# Shaping a small helical binder against an OB-fold protein

The target is an OB-fold domain-containing protein from Actinomycetota, possibly a single domain of a larger chain.

Target sequence: MWFTVEDDLTYLVGSRCADCGAYFFPPVAGGCRNPRCDGQDLQETRLSRRGTVWSYTNACYPPPAPFVAAEPYVPVTLAAVALAEEGLVVLGQVKDLTVDDLEVGMELELTSGPLADGPLVWMWGAAS

The binder is a 64-residue minibinder with three helices.

Starting binder sequence: QERDERIKSHALHYGAQIMQGGVEDPEIIEETIRMLEEYRDRGIEPELAEIILEQARAMLRELQ

The two are predicted to dock like this:
């Protein structure tokens, strides 16, 4: 349960600790993962839909089986995107943009798309 | 140099697919963690690797 699509909008689902306010993605069961917190009340929450590129790269080599890759393989753009409110960095595939389209600090927005020929998943995309 | 780029491509590709929910096999996630640890230990982008490792380990815990 890492994401939802509601009214054609994609959201990441994480956890927020009620004691220290720290956010986590993916969602955390059990106690708070902040090493300075002993909190046990982790609440499910939607994360920011937009963030800024922290780092990005081109995945030039196909992953070996059983990971999903297109045929023929085309390099996949990946971005680690910083969510400022949450203090999180979330790595994901970038839809419809290439490394030539990206720069550090650029705003990206959540969208969804097929993972190669596989299931619909969340992705980063151009901010509207 | 080419080996480092191949390791980077595999580790980040694996990490992204795990986070996007395309992989639910614990053995594959464990192998991905080992690859990310190697990526980190080579010093290429250790801060990014640590972020992805925390996320991959969290996923593994949820599958058990």
């Amino acid at each position: 349960m890492w994401f939802t699509v509601e009214d054609d909008l994609t959201y990441l689902v994480g956890s927020r600790c009620a004691d220290c306010g720290a956010y986590f993605f993916p969602p955390v069961a059990g106690g708070c993962r902040n090493p300075r917190c002993d909190g046990q009340d982790l609440q499910e929450t939607r994360l920011s839909r937009r963030g800024t590129v922290w780092s990005y790269t081109n995945a030039c080599y196909p992953p070996p089986a059983p990971f999903v890759a297109a045929e023929p393989y085309v390099p996949v753009t990946l971005a680690a995107v910083a969510l400022a409110e949450e203090g999180l960095v979330v790595l994901g595939q970038v839809k419809d943009l290439t490394v030539d389209d990206l720069e550090v600090g650029m705003e990206l927005e959540l969208t969804s798309g097929p993972l190669a020929d596989g299931p619909l998943v969340w992705m980063w995309g151009a901010a509207s | 140099q080419e080996r480092d780029e191949r390791i980077k491509s595999h580790a980040l590709h694996y990490g992204a697919q795990i986070m996007q929910g395309g992989v639910e096999d614990p053995e594959i996630i464990e192998e991905t963690i080992r690859m990310l640890e190697e990526y980190r230990d080579r010093g290429i982008e250790p801060e990014l690797a640590e972020i992805i490792l925390e996320q991959a380990r969290a996923m593994l815990r949820e599958l058990q």

The site on the target is a strand surface, including W54, T57, V89, L91 and W122, bordered by loops. One loop runs through Y61, P63, P64 and F67, and another through P26, V28 and R33.

All structures and effects on binding here are a computer model's estimates, not measurements. Each variant is built on the best design so far, called the incumbent, and compared with it.

## Helix 1 and the edges of the site

Problem. Binder Q20, in helix 1, rests against target V121 and W122 and hydrogen-bonds to the W122 backbone. Binder M59, in helix 3, touches target W2. Is the predicted effect of Q20S with M59W positive, negative or null?

Solution. Essentially null, so the incumbent stays. Serine keeps only V121, while the new tryptophan still meets target W2. Either both replacements matter little or their effects cancel.

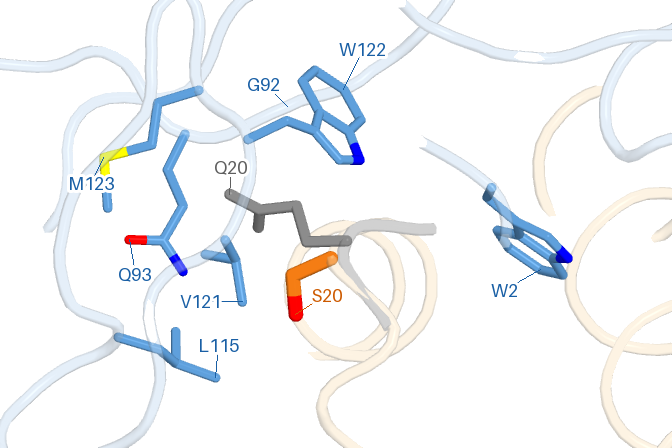
Q20S near target V121 and W122, with the old side chain gray, the new one orange and target residues blue. Here and below, any dashes link polar atoms that lie close in one sampled model; only those that persist from model to model count as bonds in the text.

Problem. Binder E2, at the start of helix 1, only grazes target Y61. Does E2N tend to improve or spoil predicted binding?

Solution. It seems to do neither, and is set aside. Asparagine is just as peripheral, so the lost charge probably contributed little.

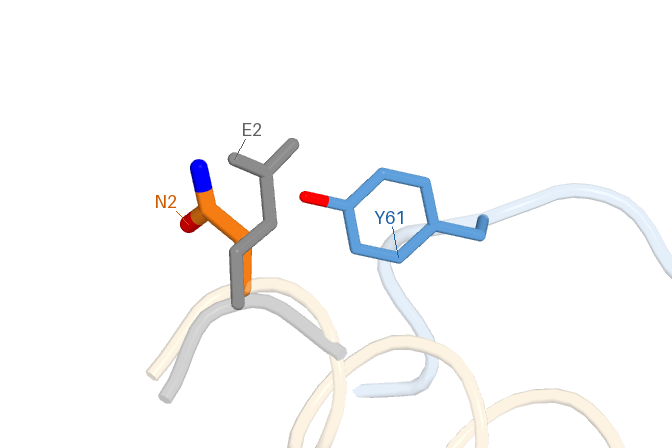
E2N beside target Y61.

Problem. Binder Y14, in helix 1, lies against target P63, P64 and F67. What is the net effect of Y14H on modelled binding?

Solution. No appreciable effect; the incumbent stands. Histidine meets the same residues, suggesting that one flat ring can substitute for another here.

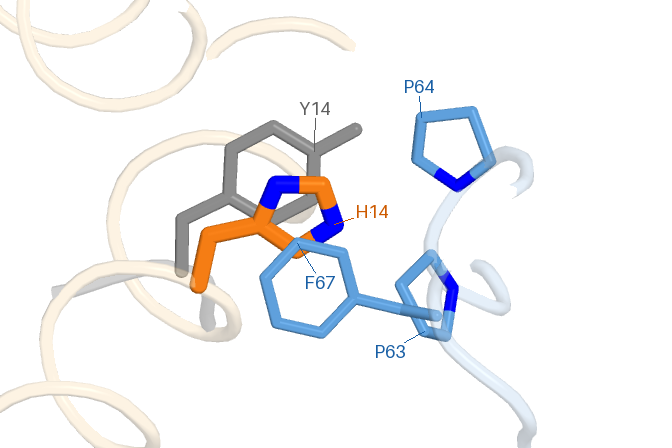
Y14H with target P63, P64 and F67.

Problem. Binder S9, in helix 1, nestles against target A59 and Y61 and hydrogen-bonds to the backbone of C60 and Y61. Binder L48, in helix 3, touches target W54. Does the S9R, L48V variant gain or lose predicted affinity?

Solution. Neither, and it is not kept. Arginine trades serine's contacts for packing and a backbone hydrogen bond at target N58, while valine retains W54. Binder K8 loses target T57, but binder Q20 gains target G92, Q93 and L115. The gains may balance the losses.

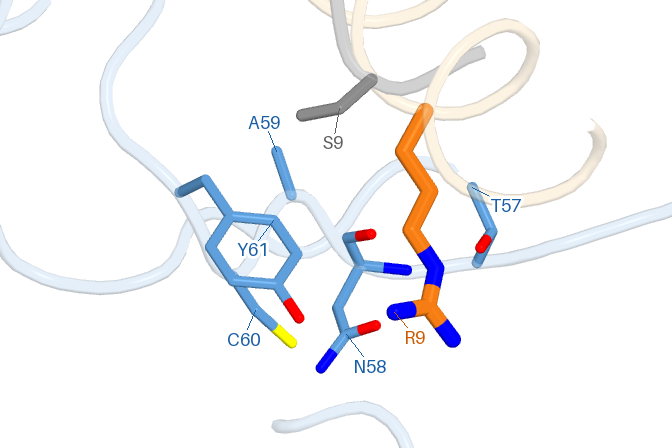
S9R along target T57, N58, A59, C60 and Y61.

Problem. Binder Y14 still lies against target P63, P64 and F67, and binder E45, in the loop before helix 3, brushes target S55. In what direction, if any, would Y14G with E45D move predicted binding?

Solution. Sharply upward, giving a new incumbent. Glycine hardly reaches the target, and aspartate remains marginal. Elsewhere, binder I18 meets target F67, binder Q20 meets target G92, and binder K8 hydrogen-bonds to the target N58 backbone, though binder H10 and V23 lose contacts. Removing the ring, which histidine did not do, may let the helix settle. Neither replacement is tested alone, however, and the contacts do not clearly explain so large a gain.

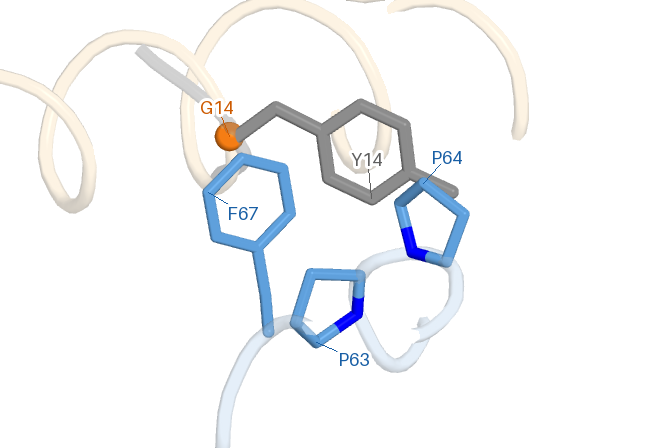
Y14G facing target P63, P64 and F67.

## The strand surface and the R33 loop

Problem. Binder L12, in helix 1, now sits against target L91. Rank L12F against the incumbent: which is predicted to bind more strongly?

Solution. The incumbent. Phenylalanine meets target T57 instead, binder A16 also loses L91, and binder S9 loses target A59 and its hydrogen bond to C60. Despite new contacts elsewhere, the rigid ring probably displaces the helix.

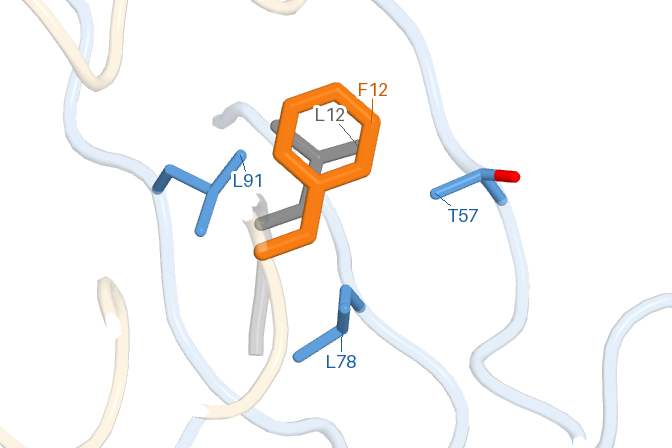
L12F among target T57, L78 and L91.

Problem. Binder A58, in helix 3, has no consistent contact with the target in the incumbent. Is the predicted effect of A58N positive, negative or null?

Solution. Positive, and A58N is carried forward. Asparagine reaches target V28 and R33, and binder Q17 gains contact with target V68. The longer side chain likely spans a gap that alanine leaves open.

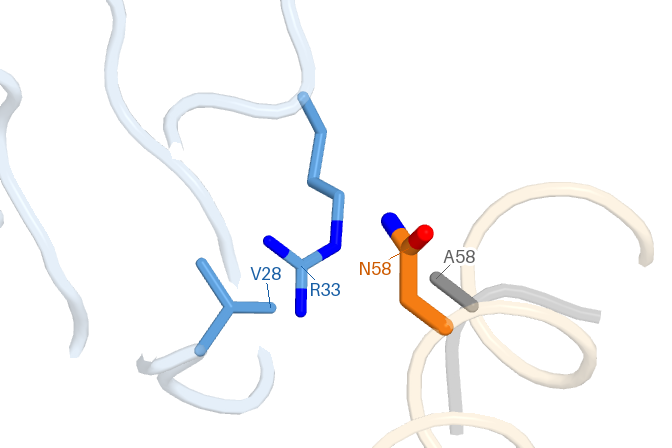
A58N beside target V28 and R33.

Problem. Binder A16, in helix 1, fits against target L91 and G92. Binder Q55, in helix 3, touches target P26 and hydrogen-bonds to the V89 backbone. Does A16T with Q55M tend to improve or spoil modelled binding?

Solution. It spoils it badly and is dropped. Threonine keeps target G92 but exchanges L91 for Q93. Methionine keeps P26 but cannot make glutamine's hydrogen bond. Crowding by the branched threonine, an unpartnered backbone group, or both could be responsible.

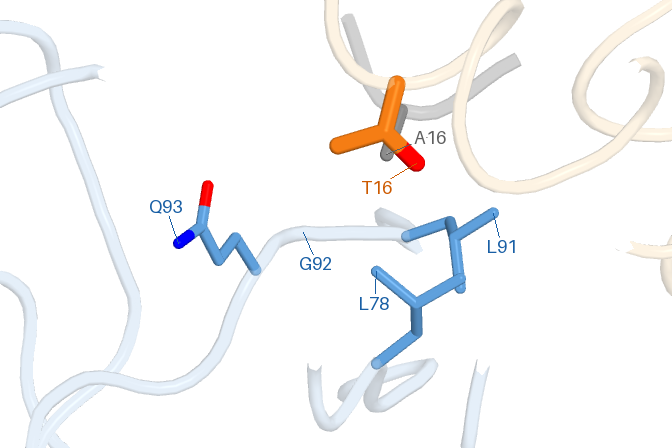
A16T near target L78, L91, G92 and Q93.

Problem. Binder L12 still leans on target L91. What is the net effect of L12A on predicted binding?

Solution. A large net loss, so leucine stays. Alanine only skims target T57, L78 and L91, and probably leaves a hydrophobic hollow unfilled. Together with L12F, this suggests that the space requires a particular size and shape.

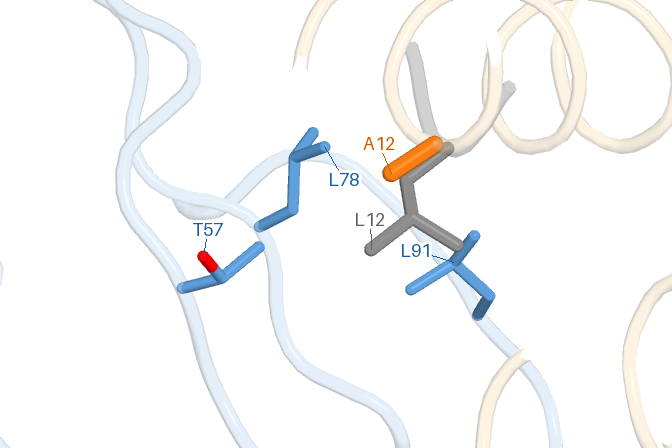
L12A with target T57, L78 and L91.

## Helices 2 and 3 against the target

Problem. Binder T32, in helix 2, makes only slight contact with target F67. Does the T32A variant gain or lose predicted affinity?

Solution. It gains, and becomes the incumbent. Alanine settles against F67, as do binder E31 and M35, although helix 1 gives up some contacts. A small, helix-favoring side chain plausibly lets helix 2 close on the aromatic ring.

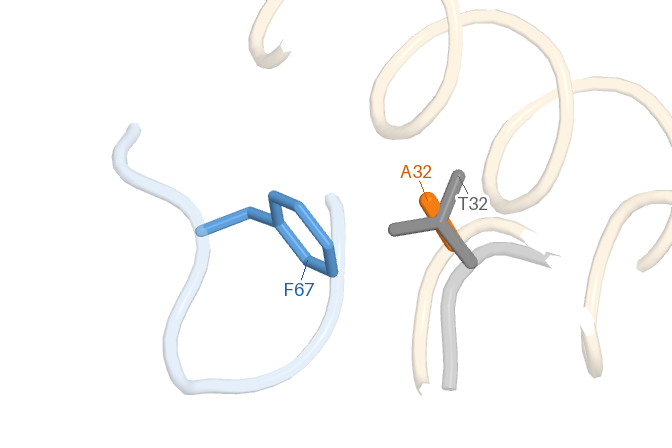
T32A beside target F67.

Problem. In helix 3, binder M59 touches target W2 and P26. Binder E62 touches target V28, hydrogen-bonds to the A29 backbone and forms a salt bridge with R33. In what direction would M59K with E62D move predicted binding?

Solution. Upward, and both are kept. Lysine preserves methionine's contacts and adds a hydrogen bond to the target P27 backbone. Aspartate preserves glutamate's and also fits against A29. Binder K8, S9 and H13 recover the contacts lost with T32A. Lysine's polar tip and the shorter acid may each help, but the credit cannot be divided.

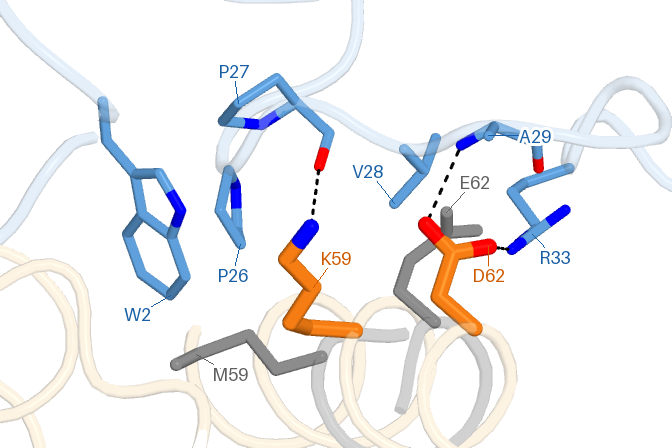
M59K and E62D with target W2, P26, P27, V28, A29 and R33.

Problem. Binder L48, in helix 3, rests against target W54. Which is expected to bind more strongly, L48F or the incumbent?

Solution. The incumbent, by a wide margin. Phenylalanine touches more of the target, adding S55, A80 and L91, but binder L12 loses L91, binder K8 its packing against target T57, and binder Q55 its contact with target F25. Since the smaller valine was tolerated alongside S9R, excess bulk is the likely cause.

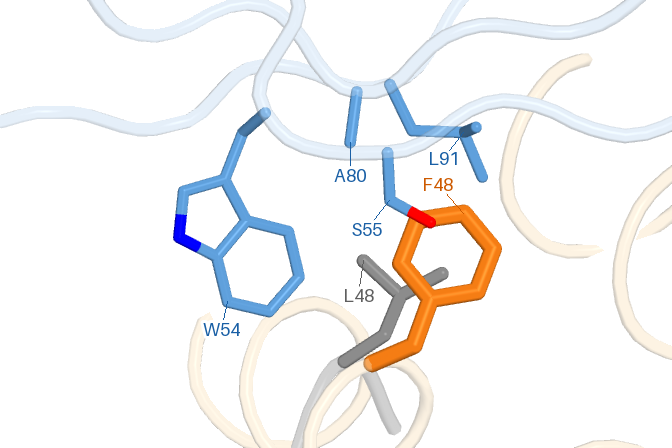
L48F among target W54, S55, A80 and L91.

## The central helix and its neighbors

Problem. Binder A16 lies against target L91 and G92, while binder V23, in the loop after helix 1, grazes target W2. Is the predicted effect of A16L with V23F positive, negative or null?

Solution. Negative, so both are discarded. Leucine adds target W122, and phenylalanine meets target P66 and F67. However, binder M19 loses target F25 and its backbone hydrogen bond to W122. Leucine may prop the helix away from the strands, though V23F could share the blame.

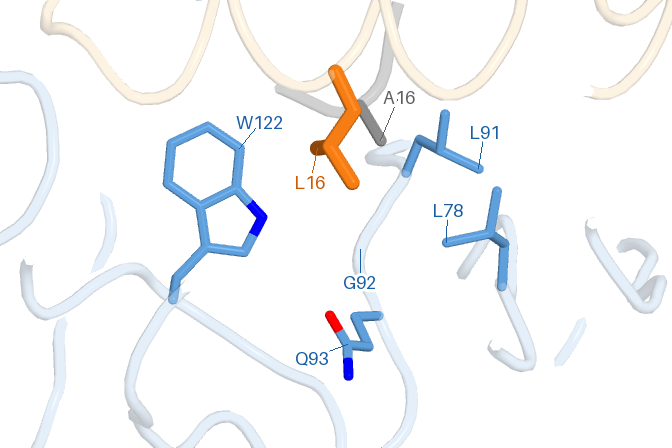
A16L near target L91, G92, Q93 and W122.

Problem. Binder L12 contacts target L91, and binder A32 contacts target F67. Does L12I with A32Y tend to improve or spoil predicted binding?

Solution. It spoils it greatly, and the incumbent remains. Isoleucine meets target T57, L78 and L91, and tyrosine meets P64 and F67, yet binder E5, K8 and S9 lose contacts. Isoleucine's branching near the backbone or tyrosine's bulk may disturb the seating; either would agree with earlier variants.

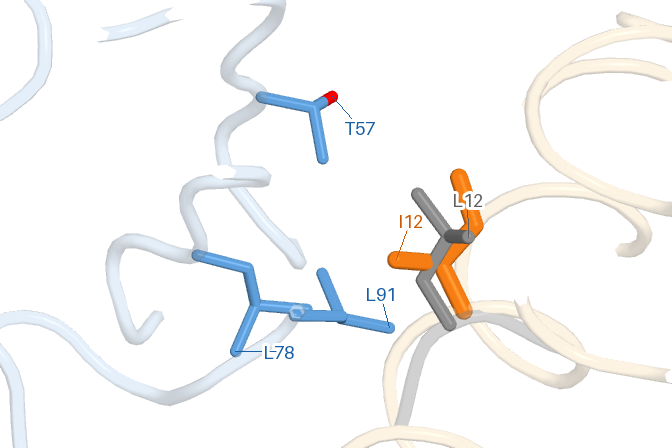
L12I among target T57, L78 and L91.

Problem. Binder G21, in helix 1, is just within reach of target V121. Binder N58 touches target R33 and hydrogen-bonds to it through the backbone. What is the net effect of G21V with N58W on computed binding?

Solution. No real effect, and neither is adopted. Valine remains peripheral, while tryptophan keeps the R33 interactions and adds target F24. Position 58 may need to reach R33 more than it needs asparagine's amide.

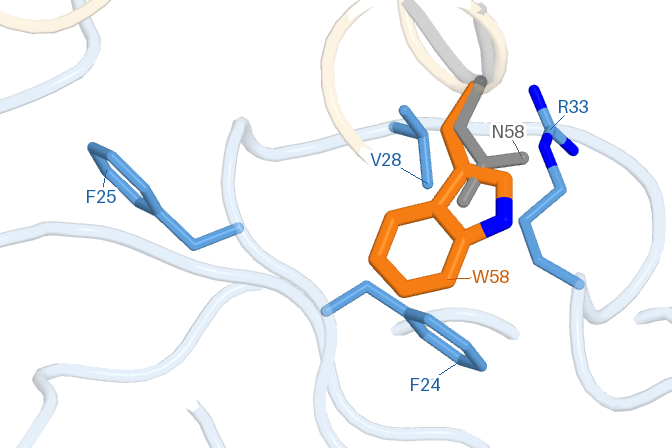
N58W with target F24, F25, V28 and R33.

Problem. In helix 1, binder I18 now only brushes target W2 and F67, and binder G21 brushes target V121. Does the I18M, G21R variant gain or lose predicted affinity?

Solution. Neither; the incumbent holds. Methionine reaches target W2 and arginine reaches L115, while binder K8 loses a hydrogen bond. These edge positions apparently accept long side chains with little benefit.

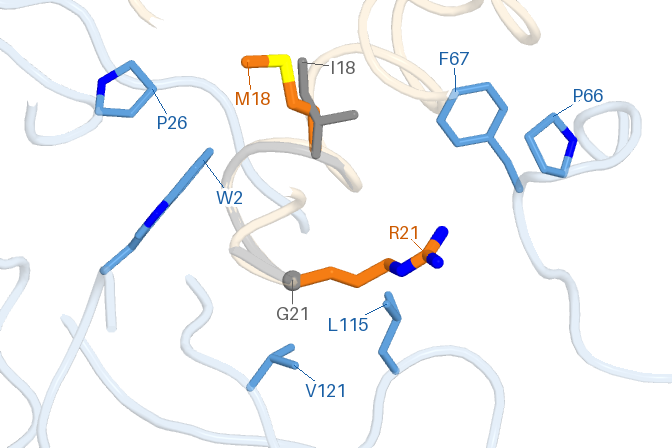
I18M and G21R near target W2, F67, L115 and V121.

Problem. In helix 1, binder Q17 touches target F67 and L115 and hydrogen-bonds to the V68 backbone. Binder Q20 now spans target G92, Q93, V121 and W122, hydrogen-bonding to the backbone of Q93 and W122. In what direction would Q17W with Q20T move predicted binding?

Solution. Steeply downward, so both glutamines stay. Tryptophan touches target F67, V68 and L115 without the hydrogen bond, and threonine keeps only V121. Lost backbone pairing is a plausible cause. Q20S was tolerated earlier, with M59W and when Q20 was less engaged, so the damage may come chiefly from Q17W.

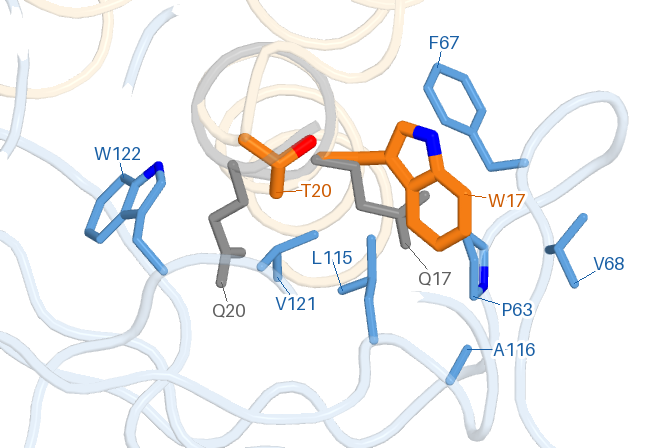
Q17W and Q20T with target F67, V68, L115, V121 and W122.

## What the target wants

The best design carries Y14G, T32A, E45D, A58N, M59K and E62D. It is predicted to bind far better than the start, with a confidently modelled interface.

Final binder sequence: QERDERIKSHALHGGAQIMQGGVEDPEIIEEAIRMLEEYRDRGIDPELAEIILEQARNKLRDLQ

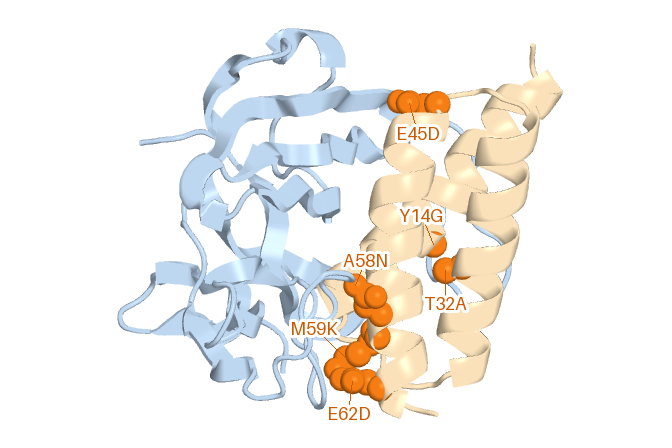
The final complex, with the target pale blue, the binder pale orange and side chains that differ from the start as orange spheres.

The predictions favor close fit over bulk. On the strands, they favor binder L12 and a small A16 against target L91, and a moderate aliphatic side chain at binder position 48 against target W54. At target F67, they favor alanine at binder position 32, with glycine at position 14 supported only in combination with E45D.

Around this core, they favor polar side chains that pair with the target's backbone: binder Q17 with V68, Q20 with Q93 and W122, Q55 with V89, and K59 with P27, although none is tested alone. Target R33 appears suited to an acid at binder position 62 and a side chain long enough to reach it from position 58.

Binder positions 2, 18 and 21 look permissive. The predictions discourage aromatic rings at binder positions 12 and 48, shrinking L12, and probably enlarging A16 or A32 or trading backbone-bonding glutamines for hydrophobic residues.